Mutating a nanobody against the leucine-responsive regulatory protein

The target is the leucine-responsive regulatory protein from Pseudomonadota, possibly one domain of it: MDQIDRKICKLLQQSGRMSNAEIANAVGVPVSTANDRVRRLVANGTITGWHVHLAPDAVGADLCCFVMIDMAYQGEAEACAVLVGLDEVQELHHISGAHSYLMKLRLRNTKELQAFMSEKVKPLPAVQRTETIFSMDALKESSALRIAQDVGSK
The starting binder is a nanobody: QVQLVESGGGLVQAGGTLKLSCAASGSISSFLLLAWYRQAPGKQRELVASIVNNRRINYADSVKGRFTISKDNAENTLYLRMNSLKPEDTAVYYCKAMRIRGGEVYDYWGQGTQVTVSS

Folding the sequences together gives this model.
């Protein structure tokens, strides 16, 4: 990925609705070049999509928590597949330890959390143990990636 | 409803290679689980290989290094390439797909294809 591609990705992370003409102007290339670069970045999987960011409290997702999950070997793939498909699940990570997962949730409140855990998570055969850690205040929550300028490779 | 049809099974000598296919009647990129299971006579059905969320590949310990799971989104087909086959690999092989719609889990299974490995 060259310096032009890096600038395009940085611009689109900051303002996903930028037109190809706006990108071209900001990067200093012809519009046709900006268009070709964006298409290539989508085609090669560098750009995985466009989406809007929402305030959680505006959409009834005030509660943020993290659930550590211990899973048995048998049924692990099936359990992970179910969990990644649930809208309440924002992230699912295999963390240190063979059966250790970290699941990030966004939900309305603790009553909804209790229902979600009892109905959607704990019944999964591979799930052996859960531990919930509440986020008391989300000071920063971002999917944006730092994109370094390629000045060192001159 | 999604239909899954396996093919490519058969009789092969030990050490041989076989490639199984599972053709789906719908887009396979929509599935959160694509997997191969097998069931030998008198044994329980067991997971062989899986793709979770179009990215995470897992293998049963007994097939690691010998089997390769893959898919082709354009052809809506899941594959299992089986190298260095052993008589212990003799089983009916099943294709499974799973997705979630409206918060509900939907599982789809193929009919199975027989793989027989002779010594």
């Amino acid at each position: 990925m060259d310096q032009i591609d890096r600038k395009i990705c940085k611009l689109l992370q900051q303002s996903g609705r930028m037109s190809n003409a706006e990108i071209a102007n900001a990067v200093g290339v012809p519009v046709s070049t900006a268009n070709d670069r964006v298409r290539r970045l989508v085609a090669n999987g560098t750009i995985t999509g466009w989406h809007v960011h929402l305030a959680p409290d505006a959409v009834g997702a005030d509660l943020c928590c993290f659930v550590m999950i211990d899973m048995a070997y048998q049924g692990e793939a099936e359990a992970c597949a179910v969990l990644v498909g649930l809208d309440e699940v924002q992230e699912l990570h295999h963390i240190s330890g063979a059966h250790s997962y970290l699941m990030k949730l966004r939900l309305r409140n603790t009553k909804e959390l209790q229902a979600f855990m009892s109905e959607k998570v704990k019944p999964l055969p591979a799930v052996q143990r859960t531990e919930t850690i509440f986020s008391m205040d989300a000071l920063k929550e971002s999917s944006a990636l730092r994109i370094a300028q390629d000045v060192g490779s001159k | 409803q999604v239909q899954l049809v396996e093919s490519g099974g058969g009789l092969v000598q030990a050490g041989g290679t076989l490639k199984l296919s599972c053709a789906a009647s719908g887009s396979i990129s929509s599935f959160l689980l694509l997997a191969w299971y097998r069931q030998a006579p008198g044994k329980q059905r067991e997971l062989v290989a899986s793709i979770v969320n179009n990215r995470r590949i897992n293998y049963a310990d007994s097939v690691k290094g010998r089997f390769t799971i893959s898919k082709d989104n354009a052809e809506n087909t899941l594959y299992l390439r089986m190298n260095s086959l052993k008589p212990e690999d003799t089983a009916v092989y099943y294709c499974k797909a799973m997705r979630i719609r409206g918060g509900e889990v939907y599982d789809y299974w193929g009919q199975g294809t027989q793989v027989t490995v002779s010594s």
Every structure described here, and every statement about how well a sequence binds, comes from computation and not from measurement. Residues are numbered sequentially along each chain, not by an antibody scheme.

The first mutant is compared with the starting binder, which serves as the parent sequence until a mutant is predicted to surpass it. The mutation is R56->Q, in CDR2 of the binder. R56 hydrogen-bonds to H94 and Y101 on the target's strands and packs against both. R56->Q vs. the parent sequence: predicted weaker. Q56 keeps the hydrogen bond to Y101 but loses H94 and the packing. Glutamine is shorter than arginine and carries no charge, so it probably cannot cover both target residues at once. R56 stays.

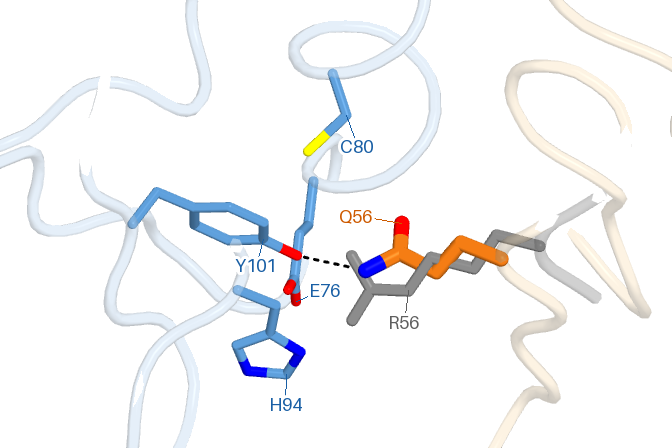
Close-up of R56->Q, with target residues E76, C80, H94 and Y101; the old side chain is gray, the new one orange and the target's residues blue. Each close-up shows one of several predicted models, with close polar atoms joined by dashes; the text counts only contacts that most of the models share.

The next mutation is V105->P, in the binder's CDR3. V105 lies at the margin of the interface, with only slight contact to the target's V82. With V105->P in place, predicted binding rises. P105 itself touches V82 no more than valine did. The visible gain is next door, where the binder's E104 now forms a salt bridge with the target's K120. Proline restricts the backbone, which may help hold this part of the loop in a favorable shape. P105 is carried forward into the parent sequence.

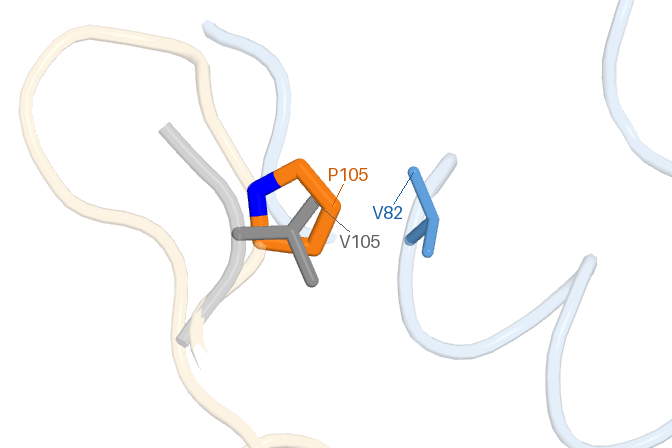
Close-up of V105->P beside target residue V82.

Two mutations come together in the next mutant: L32->R in CDR1 and E104->G in CDR3. L32 packs on the target's A81, V84 and G85, a small nonpolar patch, while E104 holds the salt bridge with K120. The sequence containing L32->R and E104->G is predicted to bind the target far more loosely. The model finds no reliable placement for this mutant, so there are no new contacts to read. One change puts a charge against a nonpolar patch and the other removes a charge that had a partner; either could plausibly do harm, and the pair does not show which matters more. The parent sequence is unchanged.

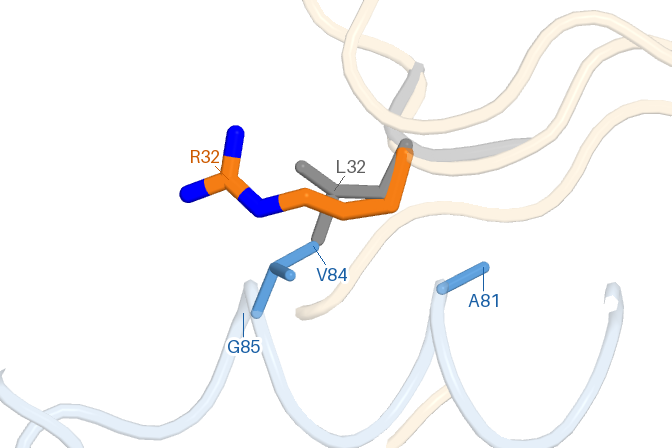
Close-up of L32->R, laid onto the earlier design's pose, with target residues A81, V84 and G85.

N53->D is a mutation in CDR2. N53 packs against the target's V84. N53->D vs. the parent sequence: predicted far weaker. The binder settles into a different pose, in which D53 packs on the target's L86 and forms a salt bridge with K120. A new salt bridge therefore does not guarantee better predicted binding. A likely reason is that a negative charge is poorly suited to the nonpolar surroundings of V84, so that the original arrangement is given up. N53 is retained.

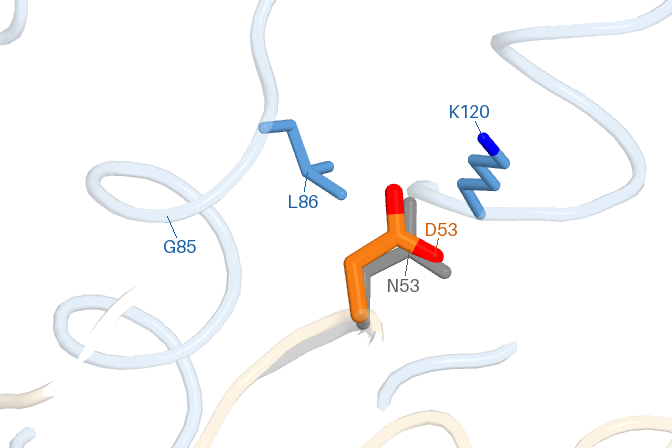
Close-up of N53->D, with the old binder laid onto the new pose and target residues G85, L86 and K120 drawn.

The next mutant combines V52->I in CDR2 with M98->T in CDR3. V52 packs on the target's A77, C80 and A81; M98 packs on A81 and V82. With V52->I and M98->T in place, predicted binding falls sharply. No dependable pose emerges. Threonine is smaller and more polar than methionine, which may weaken the nonpolar contact, while isoleucine adds bulk to valine's position. The result belongs to the pair, and neither mutation can be blamed alone. Both original residues stay.

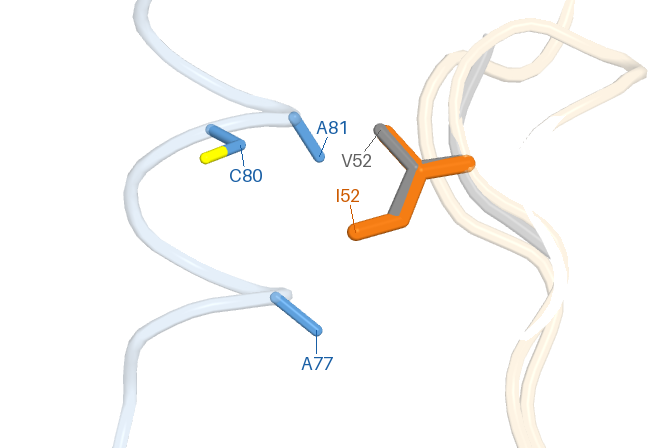
Close-up of V52->I, laid onto the earlier design's pose, with target residues A77, C80 and A81.

L33->A is a single mutation in CDR1. L33 packs on the target's E78 and A81, next to the area covered by L32. The sequence containing L33->A is predicted to bind the target far more loosely. The model no longer places the binder with any confidence. Alanine keeps the nonpolar character but gives up most of the side chain, so the likely loss is one of buried surface. L33 remains in the parent sequence.

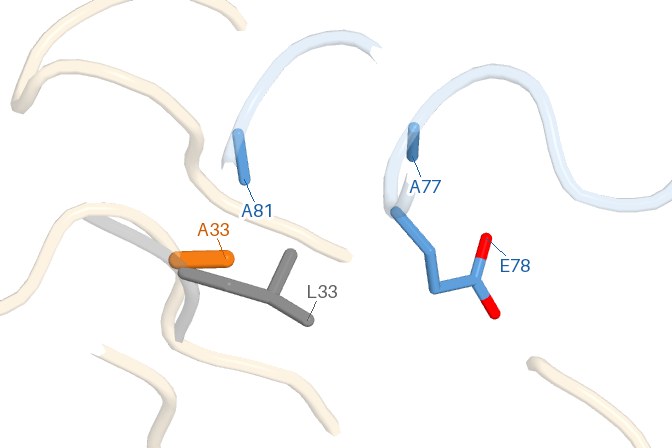
Close-up of L33->A, laid onto the earlier design's pose, with target residues A77, E78 and A81.

Two CDR3 mutations follow together: M98->L and I100->V. M98 packs on the target's A81 and V82, and I100 on V82 and G85. M98->L and I100->V vs. the parent sequence: predicted stronger. L98 and V100 keep the same target neighbors as the residues they replace. Elsewhere, the binder's K96 gains a salt bridge with the target's E78, while L32 loses its packing on G85 and L33 its packing on A81. The new side chains are still nonpolar but differ in shape, which may let the loop sit slightly differently and bring K96 within reach of E78. The two mutations share the credit at this point. Both are carried forward, alongside P105.

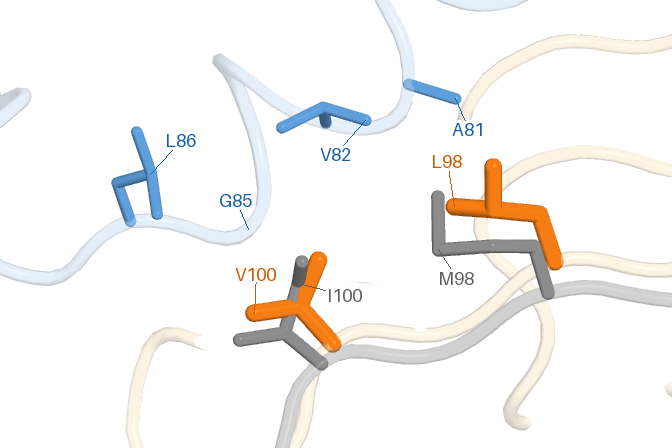
Close-up of M98->L and I100->V, with target residues A81, V82, G85 and L86.

The next mutant pairs N53->A in CDR2 with E104->Y in CDR3. In the parent sequence N53 packs on the target's V84 and E104 forms the salt bridge with K120. With N53->A and E104->Y in place, predicted binding falls steeply. The modelled complex is too uncertain to offer new contacts. Tyrosine cannot replace the negative charge that faces K120, and alanine leaves less side chain near V84. Both are plausible sources of the loss, but the mutant does not separate them. N53 and E104 stay.

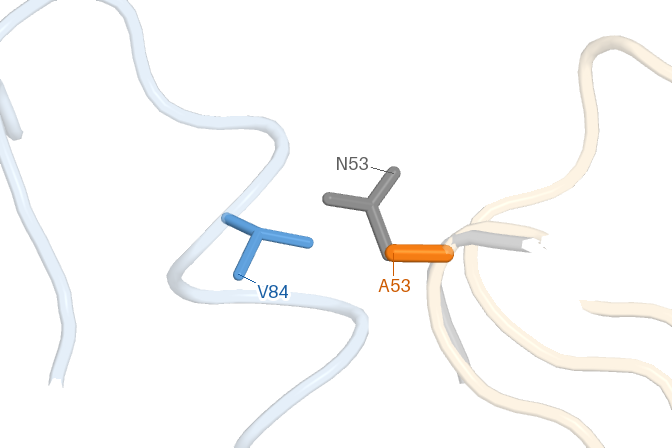
Close-up of N53->A, laid onto the earlier design's pose, with target residue V84.

L33->T in CDR1 and G103->A in CDR3 are introduced together. L33 now packs on the target's A77 and E78, and the backbone of G103 hydrogen-bonds to K120. The sequence containing L33->T and G103->A is predicted to bind the target far more loosely. Again no trustworthy pose is found. Threonine is smaller and more polar than leucine, and the earlier L33->A mutant suggests that losing leucine here could be costly by itself. What G103->A contributes remains unknown. Neither mutation is kept.

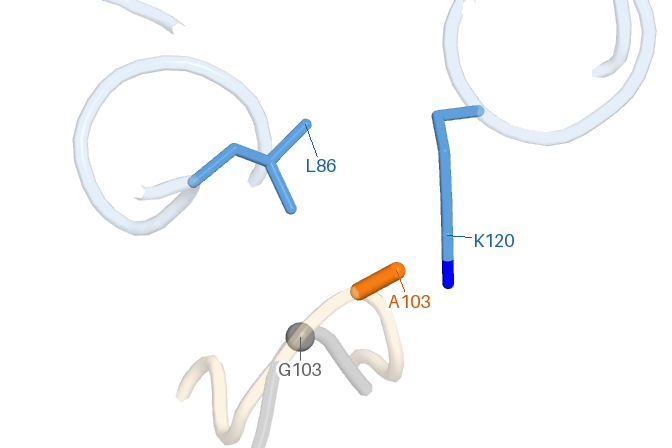
Close-up of G103->A, laid onto the earlier design's pose, with target residues L86 and K120.

L32->R returns, this time with S50->N in CDR2. L32 packs on the target's A81 and V84; S50 makes only a marginal contact with A77. L32->R and S50->N vs. the parent sequence: predicted far weaker. The prediction gives no firm geometry for the mutant. Arginine at position 32 again sets a charge against nonpolar target residues, a probable source of trouble, although S50->N cannot be cleared. The parent sequence is unchanged.

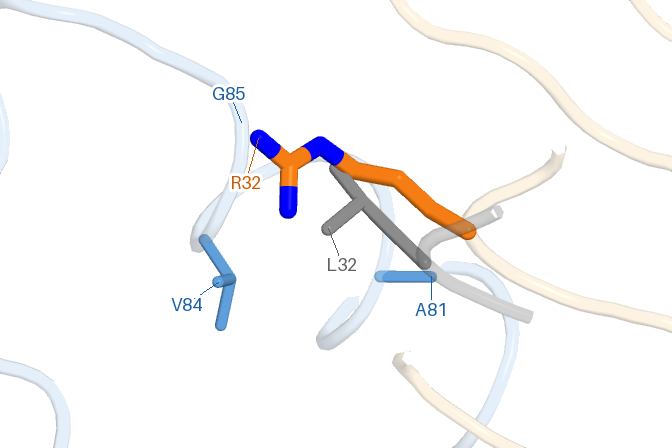
Close-up of L32->R, with target residues A81, V84 and G85.

P105->S tests the proline in CDR3. In the current parent sequence P105 packs on the target's V82, a fuller contact than it made when first introduced. With P105->S in place, predicted binding falls by a large margin. The mutant has no clear docked position. Serine is polar and lacks proline's ring, so both the nonpolar contact with V82 and the restraint on the loop are probably reduced. P105 stays.

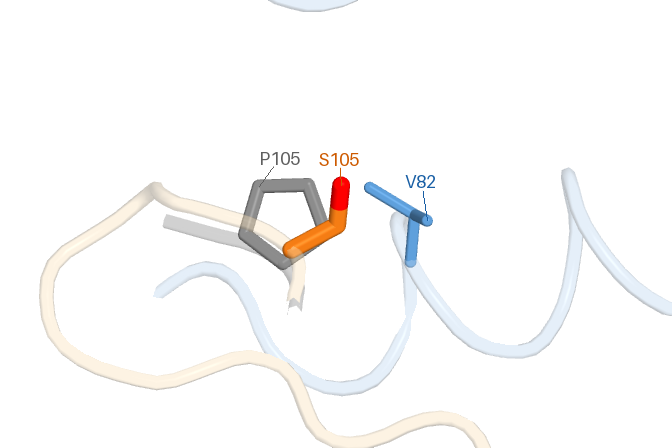
Close-up of P105->S, laid onto the earlier design's pose, with target residue V82.

L32->Y places an aromatic residue in CDR1, where L32 packs on the target's A81 and V84. The sequence containing L32->Y is predicted to bind the target far more loosely. No contacts can be assigned with assurance. Tyrosine is larger than leucine and carries a polar hydroxyl, either of which may suit this small nonpolar patch badly. Because the mutation stands alone, the predicted loss can be traced to position 32. Leucine is retained.

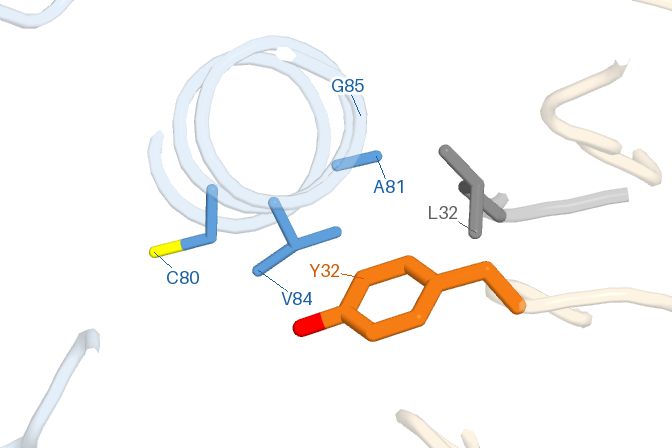
Close-up of L32->Y, with target residues C80, A81, V84 and G85.

N53->I gives CDR2 a larger nonpolar side chain at the position where N53 packs on the target's V84. N53->I vs. the parent sequence: predicted far weaker. The model offers no stable answer for where the binder sits. On polarity alone, isoleucine might look like a good match for V84, and the contacts do not explain why it fails. N53 remains.

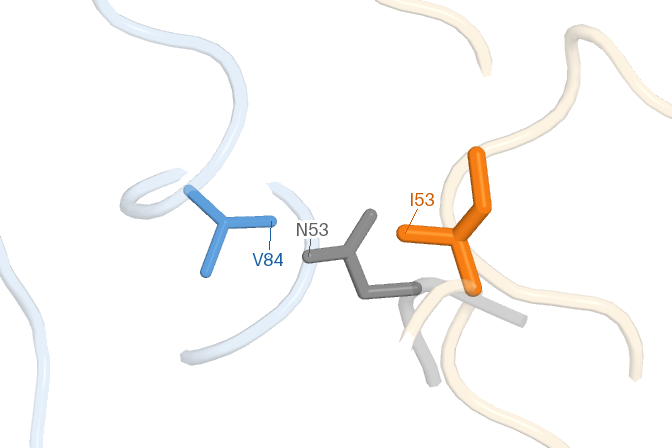
Close-up of N53->I, laid onto the earlier design's pose, with target residue V84.

The next mutant carries L32->F in CDR1 and L98->I in CDR3. L32 packs on the target's A81 and V84, and L98 on A81 and V82, so the two side chains meet the target at a shared residue. With L32->F and L98->I in place, predicted binding falls heavily. The pose is again unresolved. Both replacements are nonpolar, so polarity is not the issue; a change of size or shape at this close-set surface is the likelier cause. The share of each mutation is unknown, and both leucines stay.

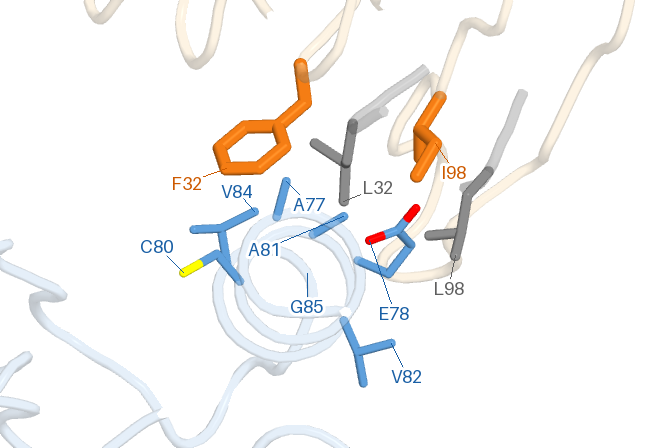
Close-up of L32->F and L98->I, with target residues A77, E78, C80, A81, V82, V84 and G85.

V52->D is a single mutation in CDR2. V52 packs on the target's A77, C80 and A81. The sequence containing V52->D is predicted to bind the target far more loosely. The binder cannot be placed reliably. Aspartate brings a negative charge to a nonpolar contact, where it would probably pay a cost for losing water without finding a partner. V52 is retained.

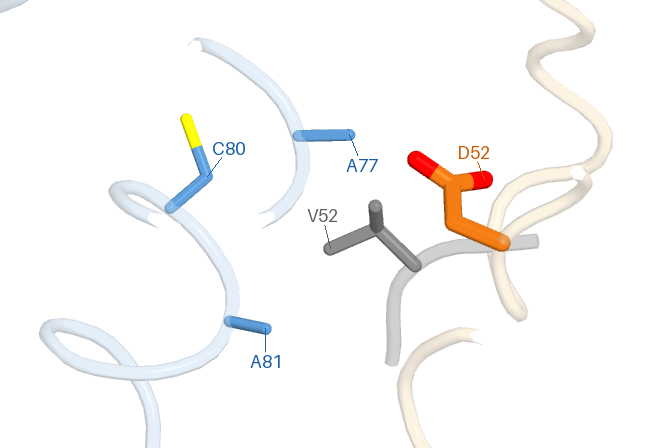
Close-up of V52->D, with target residues A77, C80 and A81.

V100->I restores the original CDR3 isoleucine while leaving L98 and P105 in place. V100 packs on the target's V82 and G85. V100->I vs. the parent sequence: predicted weaker. I100 keeps both contacts and adds packing on L86, so more contact does not bring better predicted binding here. The extra bulk may fit less comfortably. This mutant also shows that, with L98 present, valine is favored at position 100. V100 stays.

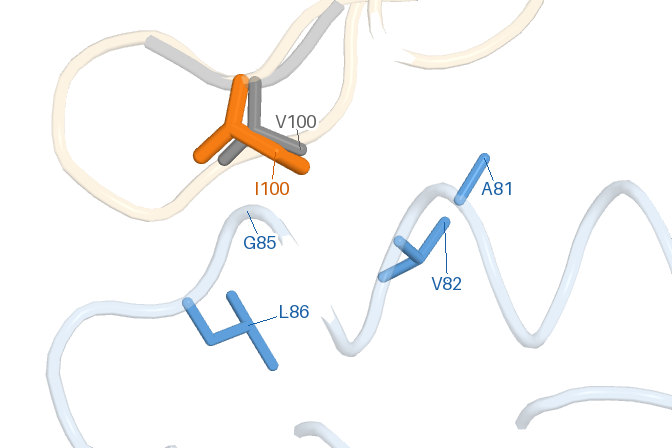
Close-up of V100->I, with target residues A81, V82, G85 and L86.

The best design overall is therefore the parent sequence carrying V105->P, M98->L and I100->V, and it is predicted to bind far better than the starting binder: QVQLVESGGGLVQAGGTLKLSCAASGSISSFLLLAWYRQAPGKQRELVASIVNNRRINYADSVKGRFTISKDNAENTLYLRMNSLKPEDTAVYYCKALRVRGGEPYDYWGQGTQVTVSS

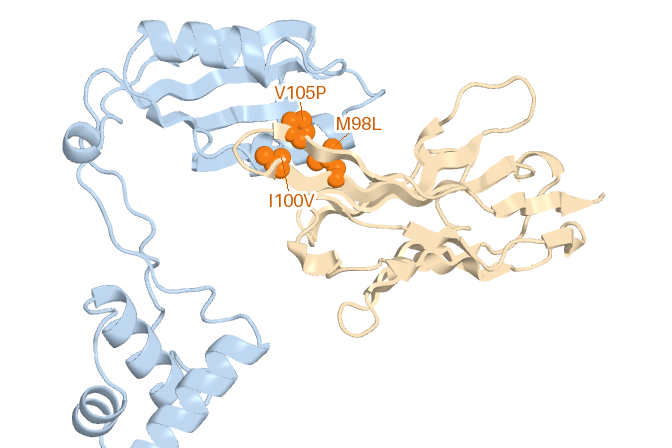
The whole final complex, with the target pale blue, the binder pale orange and the side chains that differ from the start shown as orange spheres.

What the predictions favor is a compact nonpolar core with charged and polar contacts around it. The core covers the target's A77, C80, A81, V82, V84 and G85. At position 32 they favor leucine: tyrosine alone is heavily penalized, and arginine and phenylalanine fail in combination with other mutations. Position 33 also needs leucine's bulk, since alanine alone is far worse. Position 52 suits valine and rejects aspartate, while the case against isoleucine is clouded by its partner mutation. In CDR3, valine is preferred to isoleucine at position 100 and proline to both valine and serine at position 105. Leucine at 98 belongs to the best design, but its own contribution was never isolated.

Around this core, R56 is worth keeping for H94 and Y101, and in the final model it also forms a salt bridge with E76. K96 and Y37 both engage E78, though neither was mutated. E104 pairs with K120, to which the backbone of G103 also hydrogen-bonds; changes at 103 and 104 appeared only in losing pairs, so their importance is likely but unproven. N53 is best left as asparagine, since aspartate and isoleucine each fail alone, for reasons the contacts only partly suggest. The predictions advise against placing charge on the nonpolar patch, trimming its leucines, or assuming that an added contact or salt bridge must improve binding.